# Reading a minibinder's interface with a MerR-like protein

An isoleucine on one helix of the target, a bacterial MerR-like DNA binding protein, touches three aromatic side chains of the starting design, a minibinder of 91 residues.

Target sequence: MLSYEDCIGMCELTPEEIEAVAEHEHVPEIVAAELGNYLLNCEDGVLRIRRILLDDIHAAEAAGDRARCLHLKLVLKHFMDNHPDRRAD

Starting binder: SEEELEEFLKKFQEFRKKVGKLIRRLDKARRSRDEEEIEEIREEIEGLREEAKRVHPVISRNRDRALRNRPPEERRKFRSFLDAFDRYLRN

Here is the predicted structure of the unmutated complex.
């Protein structure tokens, strides 16, 4: 049985976070949205998304794109504020 | 009208399931650093474009109905996901 919630509740990431994941993985944004949802349910998924965003920041720095770099740093800050997964090992 | 929305949700869920299988393969390939498999998966993802083209008209016809009378948070999430889908077809 298909439900409206099954189809709608897929976007755990913000549009900006989805865009950043898509850029890093070289996949369409619809796939990046699914990847983000998958990772957020993984044991180490928050850390992996954080690494993705850091890699995007480094790429923007290397390209000299200061506006993109600032944007991605704000995206990373928002992601960390909303997903404070500090697993105790 | 309700029939069109139900058809949309069904086709969309079927597309989601295919993407989910590829996502799990991609995650495994990334963990093992299997670059050849990663590229293979990206090619399969691009191959889904034709199926996405078949679903897109149903989404376009039902966009406003799917958003009607929904709480603002649900409308925002739905709109974000549909925008990602639209961008996929244009790129």
């Amino acid at each position: 049985m298909l439900s409206y919630e099954d189809c709608i509740g897929m976007c755990e990431l913000t549009p900006e976070e989805i865009e950043a994941v898509a850029e890093h993985e070289h996949v369409p944004e619809i796939v990046a949205a699914e990847l983000g949802n998958y990772l957020l349910n993984c044991e180490d998924g928050v850390l992996r998304i954080r690494r993705i965003l850091l890699d995007d920041i480094h790429a923007a720095e290397a390209a000299g794109d200061r506006a993109r770099c600032l944007h991605l740093k704000l995206v990373l800050k928002h992601f960390m504020d909303n997903h404070p997964d500090r697993r105790a090992d | 009208s309700e029939e069109e929305l139900e058809e949309f949700l069904k086709k969309f869920q079927e597309f989601r399931k295919k993407v989910g299988k590829l996502i799990r393969r991609l995650d495994k390939a990334r963990r093992s650093r299997d670059e050849e498999e990663i590229e293979e998966i990206r090619e399969e993802i691009e191959g889904l474009r034709e199926e996405a083209k078949r679903v897109h008209p149903v989404i376009s016809r039902n966009r406003d109905r799917a958003l009607r009378n929904r709480p603002p948070e649900e409308r925002r999430k739905f709109r974000s996901f549909l925008d990602a889908f639209d961008r996929y077809l244009r790129n």

That isoleucine is the target's Ile30. All structures and outcomes here are model predictions, not experimental results. Every change is made to the binder, and each variant is compared with the working design, meaning the best so far.

## The first helix and the aromatic contacts

On the binder's first helix, Ile23 touches target Val31, Glu34, Leu35 and Tyr38, and Arg24 rests on the same tyrosine. In which direction, if any, do I23F and R24Y move binding?

Prediction: Sharply downward. The variant cannot be placed reliably on the target, so its contacts are unknown. Two added rings may crowd this surface.

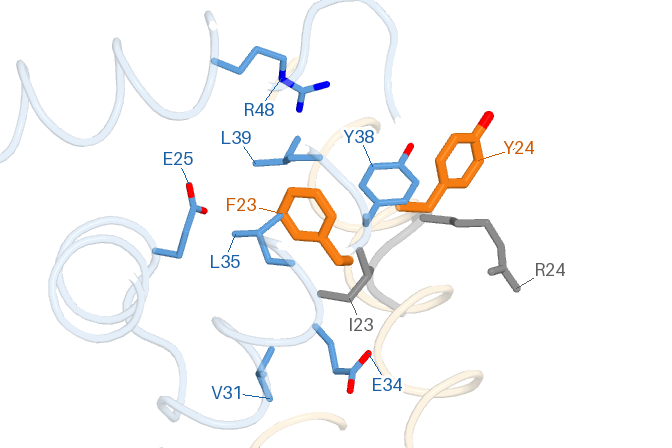
I23F and R24Y near target Val31, Glu34, Leu35 and Tyr38, with old side chains gray, new ones orange and target residues blue. Here and below, any dashes link polar atoms that lie close in one sampled model; a bond that most other predictions lack is treated as absent in the text.

Binder Arg31 pairs with target Asp44 near Arg48, and second-helix Ile45 touches target Pro28 and Val31. On the third helix, Phe78 meets target Ile8, and Phe81 meets target Cys11, Ile30 and Ala33. Is binding stronger or weaker with R31T, I45V, F78L and F81W?

Prediction: Neither; about equal, so nothing is kept. Thr31 loses the salt bridge and Val45 retains its partners. Leu78 and Trp81 reach target Met10, and the tryptophan hydrogen-bonds to target Glu34. Gains and losses may cancel.

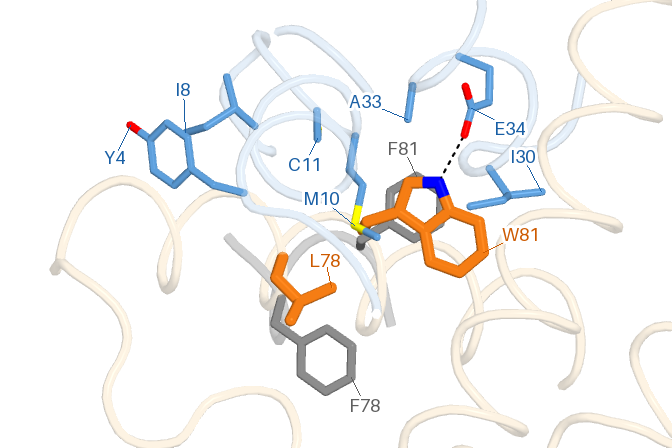
F81W and F78L with target Ile8, Met10, Ile30 and Glu34.

I23V trims the binder isoleucine lying against target Val31, Glu34, Leu35 and Tyr38. Is it likely to hurt the interaction?

Prediction: No, it should help, and I23V enters the working design. Val23 gives up target Tyr38 but keeps the other partners, while binder Ile45 gains target Val27. A smaller side chain may let the helices settle together, consistent with the poor phenylalanine variant.

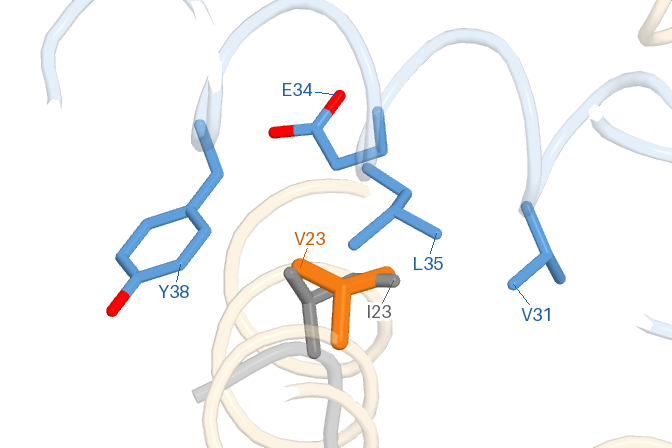
I23V with target Val31, Glu34, Leu35 and Tyr38.

## Around target Ile30 and Val31

Binder Glu3, early in the first helix, has no lasting target contact, while third-helix Ala84 touches target Glu29 and Ile30. Which way does binding go with E3P and A84L?

Prediction: Upward, and both changes are carried forward. Pro3 stays off the target, while Leu84 spans target Ile18 and Ile30. Extra hydrophobic burial is a plausible reason, though this variant does not separate the changes.

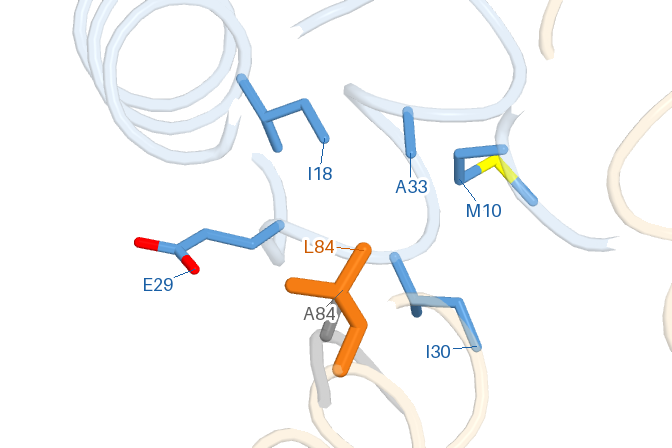
A84L with target Ile18, Glu29 and Ile30.

First-helix Val19 lies against target Val31 and Glu34, and binder Phe81 now touches target Met10 and Ile30. Which word fits binding with V19A and F81Y, stronger or weaker?

Prediction: Neither, and the working design stands. Ala19 only grazes target Glu34, while Tyr81 keeps the ring's contacts and hydrogen-bonds to that glutamate, perhaps offsetting the lost packing.

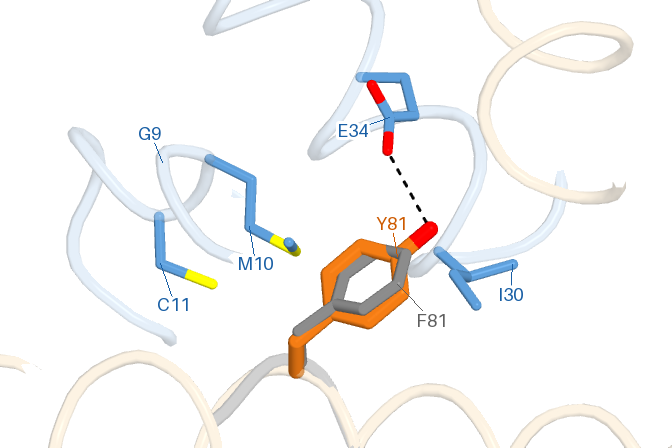
F81Y with target Met10, Ile30 and Glu34.

Binder Arg31 pairs with target Asp44 and leans on Arg48; binder Leu84 covers target Ile18 and Ile30. Would R31V with L84V harm the interaction?

Prediction: Yes, it likely would, so both are dropped. Val31 loses the salt bridge, and Val84 touches target Ile18, Glu29 and Ile30. Either the missing charge pair or valine's shorter reach could be responsible.

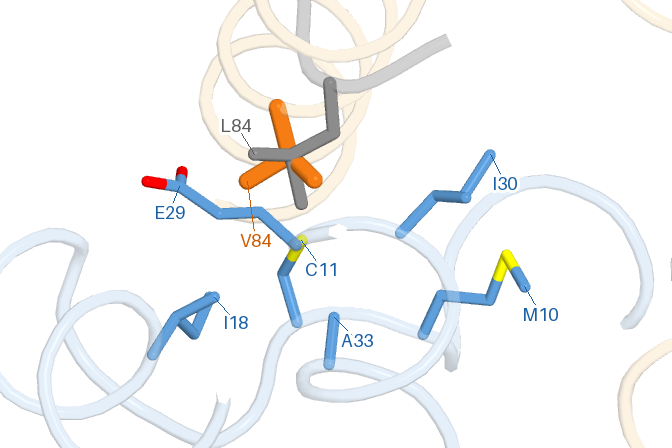
L84V with target Ile18, Glu29 and Ile30.

Binder Ile45 sits against target Val27, Pro28 and Val31, and binder Leu84 against target Ile18 and Ile30. In which direction do the isomer swaps I45L and L84I take binding?

Prediction: Downward, and neither is kept. Leu45 holds only target Val31, while Ile84 retains its partners and adds target Glu29. Size is unchanged, so where the side chains branch probably matters at one or both positions.

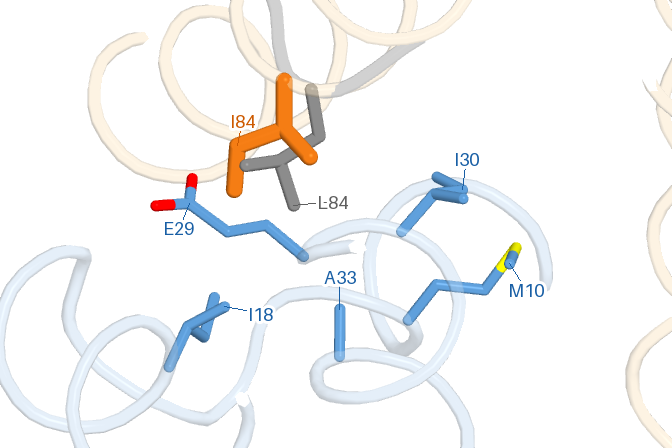
L84I with target Ile18, Glu29 and Ile30.

## Target Glu34 and its surroundings

First-helix Arg16 forms a salt bridge with target Glu34 and a hydrogen bond to the target's Ile8 backbone. Binder Leu84 touches target Ile18 and Ile30. Do R16Y and L84H make binding stronger or weaker?

Prediction: Weaker, so the variant is set aside. Tyr16 touches target Cys7 and hydrogen-bonds to Glu34. His84 keeps leucine's neighbours, but its polar ring may suit those isoleucines less well.

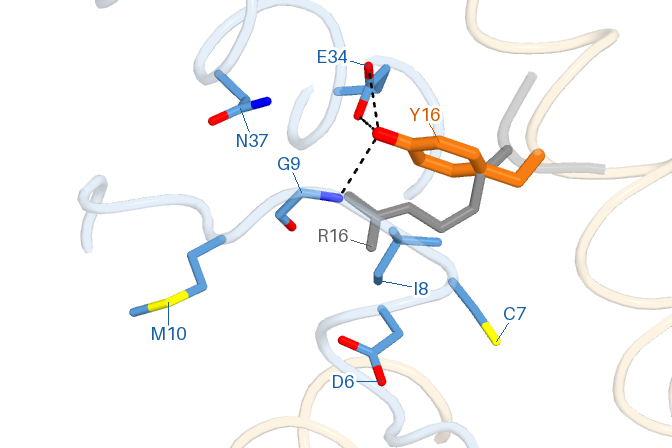
R16Y with target Cys7, Ile8 and Glu34.

R16Y again replaces the arginine bonded to target Ile8 and Glu34, now with Y88W, which enlarges a third-helix ring lying on target Pro28 and Ile30. Is this pair likely to hurt?

Prediction: No, the interaction probably stays the same, as does the working design. Tyr16 hydrogen-bonds to target Glu34 and the Gly9 backbone, and Trp88 keeps the old partners. This suggests that histidine was the liability in the previous variant.

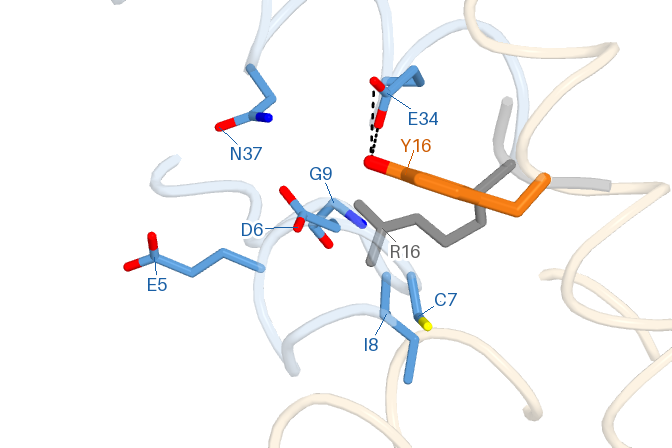
R16Y with target Cys7, Ile8, Gly9 and Glu34.

Binder Val19 touches target Val31 and Glu34, and third-helix Phe85 touches target Ile30. Binder Gly47 and Arg79, on the second and third helices, have no stable target partners. Which way do V19L, G47E, R79Y and F85M shift binding?

Prediction: Upward, and all four join the working design. Leu19 adds target Ile30 to valine's contacts, Met85 stays on that isoleucine, and Glu47 and Tyr79 remain off the interface. Fuller packing may help, as may a steadier helix without glycine, but no single change can be credited.

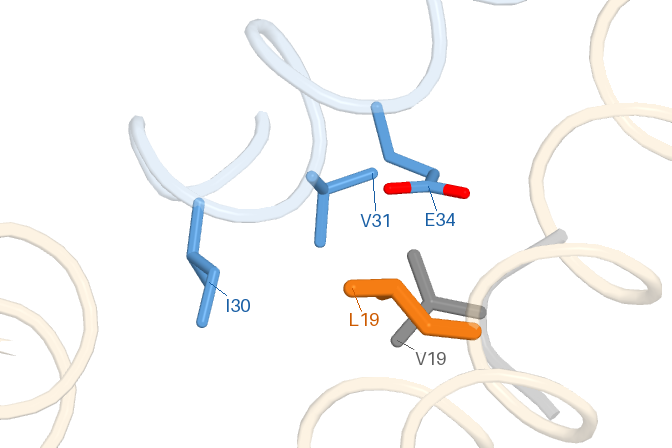
V19L with target Ile30, Val31 and Glu34.

## The target's N-terminal region and the hydrophobic centre

On the first helix, Phe12 touches target Leu2, Asp6 and Met10. Binder Phe15 and Met85 meet target Ile30, while third-helix Lys77 touches target Ile8 and pairs with Glu12. With F12I, F15M, K77R and M85L, is binding stronger or weaker?

Prediction: About equal, so none is adopted. Ile12 moves to target Cys7, Met15 loses contact, Arg77 trades its partners for target Met10, and Leu85 stays on target Ile30. The contacts do not explain why these losses cost so little.

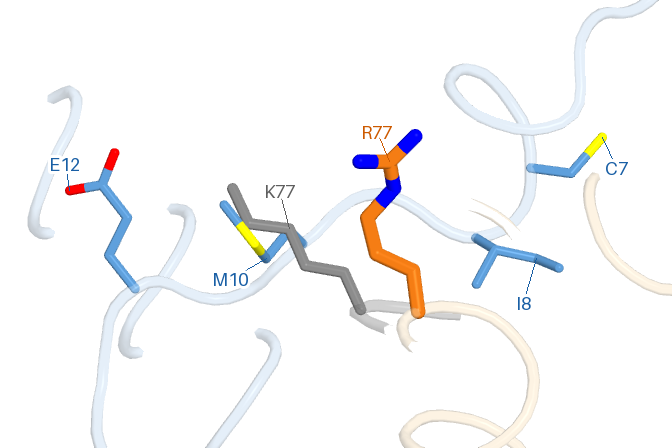
K77R with target Ile8, Met10 and Glu12.

Binder Arg24 rests on target Tyr38, and second-helix Arg65 brushes target Met1. Binder Phe81 and Tyr88 share target Ile30, also touching its neighbours Met10 and Pro28 respectively. Would R24K, R65H, F81Y and Y88F hurt the interaction?

Prediction: No, it probably holds level, and the working design is unchanged. All four keep their partners, and Tyr81 adds target Cys11 and a hydrogen bond to Glu34. That bond may merely repay the cost of taking polar groups out of water.

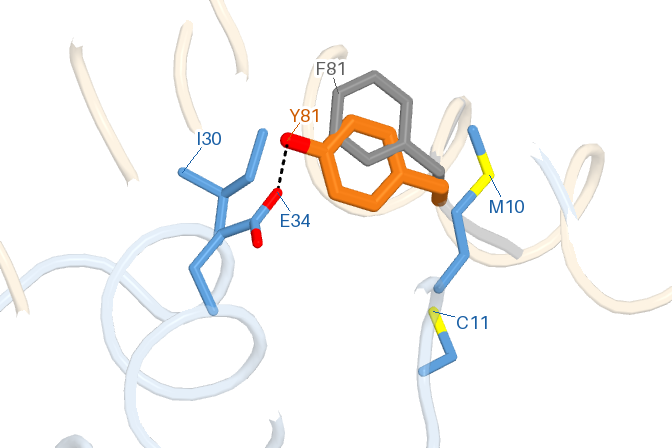
F81Y with target Met10, Cys11, Ile30 and Glu34.

First-helix Gln13 hydrogen-bonds to target Asp6, and binder Arg31 pairs with target Asp44. On the second helix, Ile45 covers target Val27, Pro28 and Val31, and Ala66 shares a backbone hydrogen bond with target Leu2. Where do Q13E, R31E, I45K and A66G send binding?

Prediction: Far downward, and the variant is discarded. Glu13 shifts to target Leu2, while Glu31, Lys45 and Gly66 only skim target Arg48, Pro28 and Tyr4 respectively. A charge facing a hydrophobic patch, acids near aspartates and a flexible glycine could each contribute.

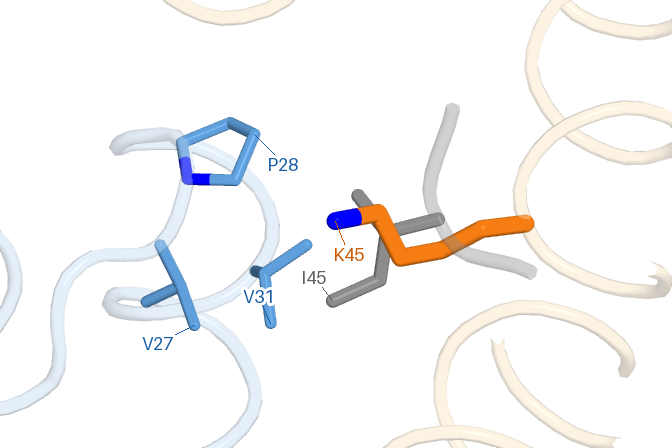
I45K with target Val27, Pro28 and Val31.

First-helix Leu26 makes only glancing contact with target Glu25, Val27 and Leu35. Does L26F give stronger or weaker binding?

Prediction: Neither, so leucine stays. Phe26 settles against all three, but binder Ile45 loses target Val27, so the ring may simply redistribute packing.

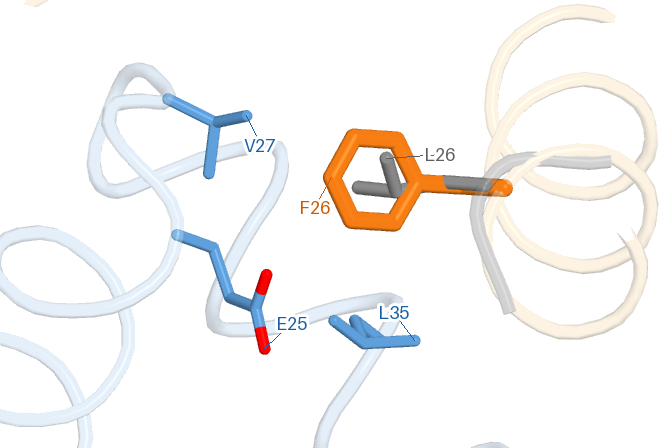
L26F with target Glu25, Val27 and Leu35.

## Along the binder's third helix

In the working design, Leu84 now lies against target Glu29 and Ile30. Is L84V alone likely to hurt the interaction?

Prediction: Yes, it likely does, and leucine is retained. Val84 has the same partners, although contacts shift near the target's N-terminus. Valine is shorter and less favourable in a helix, either of which could explain the decline.

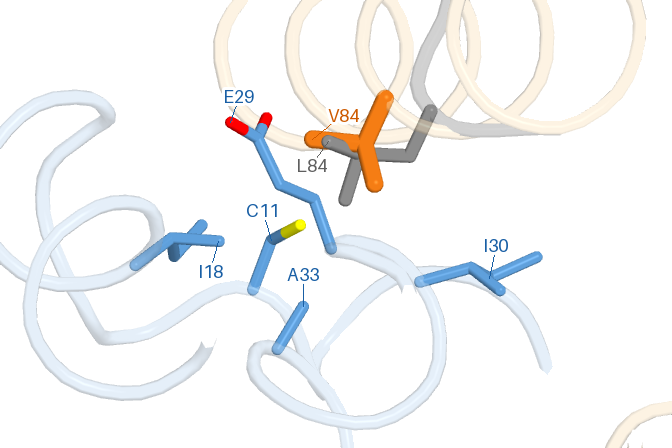
L84V with target Glu29, Ile30 and Ala33.

Second-helix Glu35 has no regular target partner, and binder loop residue Asn69 grazes target Met1. Binder Glu74 touches target Tyr4 and Cys7, and binder Leu84 touches target Glu29 and Ile30. In which direction do E35R, N69G, E74K and L84S move binding?

Prediction: Downward, so none is kept. Arg35 and Gly69 sit clear of the target, Lys74 pairs with target Glu5, and Ser84 retains only target Ile30. Losing leucine's nonpolar bulk may outweigh the new salt bridge.

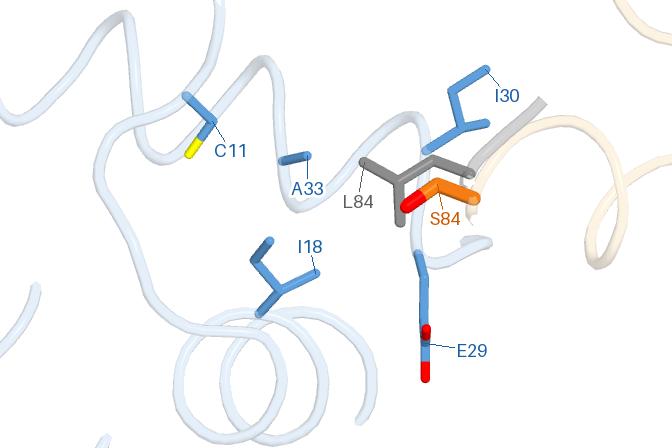
L84S with target Ile18, Glu29 and Ile30.

Binder Glu74 rests on target Tyr4 and Cys7, while binder Lys77 touches target Ile8 and pairs with Glu12. Is binding stronger or weaker after E74Q and K77R?

Prediction: About equal, and the working design remains. Gln74 keeps target Cys7 and Arg77 keeps the salt bridge, suggesting that this edge tolerates conservative changes.

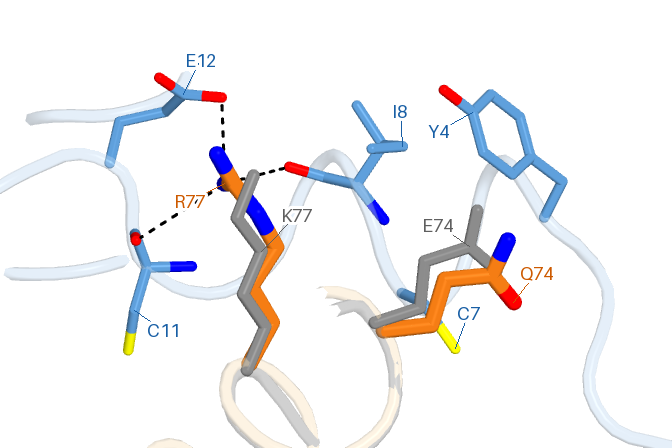
K77R and E74Q with target Tyr4, Cys7, Ile8 and Glu12.

## The whole interface

The best design is the variant that adds V19L, G47E, R79Y and F85M to E3P, I23V and A84L. It is predicted to bind far better than the start.

Final binder: SEPELEEFLKKFQEFRKKLGKLVRRLDKARRSRDEEEIEEIREEIEELREEAKRVHPVISRNRDRALRNRPPEERRKFYSFLDLMDRYLRN

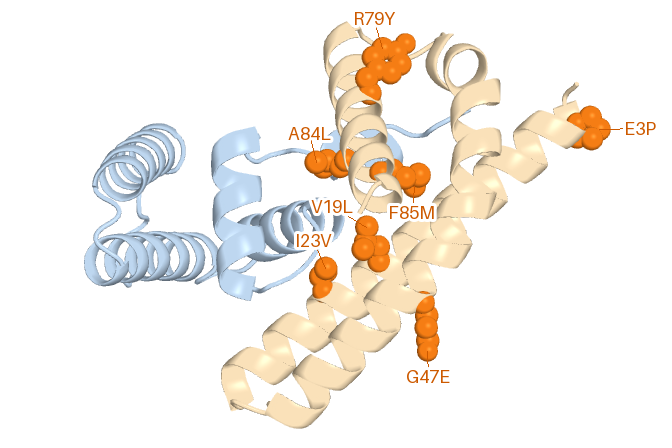
The final complex, with the target pale blue, the binder pale orange and side chains that differ from the start as orange spheres.

The predictions favor a fitted hydrophobic cover over target Ile30 and Val31, supplied by binder Phe15, Leu19, Ile45, Phe81, Leu84, Met85 and Tyr88. The clearest preferences, each tested alone, are valine over isoleucine at binder position 23 and leucine over valine at 84. Combined changes suggest leucine at 19, isoleucine or valine at 45, a nonpolar side chain at 85, and aromatic rings at 81 and 88, with some freedom of choice.

Around this centre, the favored design meets a mostly acidic rim with opposite charges: binder Arg16, Arg30, Arg31, Lys77 and Arg87 pair with target Glu34, Glu25, Asp44, Glu12 and Glu29 respectively, and binder Asp27 with target Arg48. The pairs at binder positions 16, 31 and 77 appear replaceable.

The predictions argue against giving up leucine at 84. With less certainty, because other changes come along, they also disfavor large rings together at 23 and 24, and lysine at 45, where the target offers a nonpolar surface.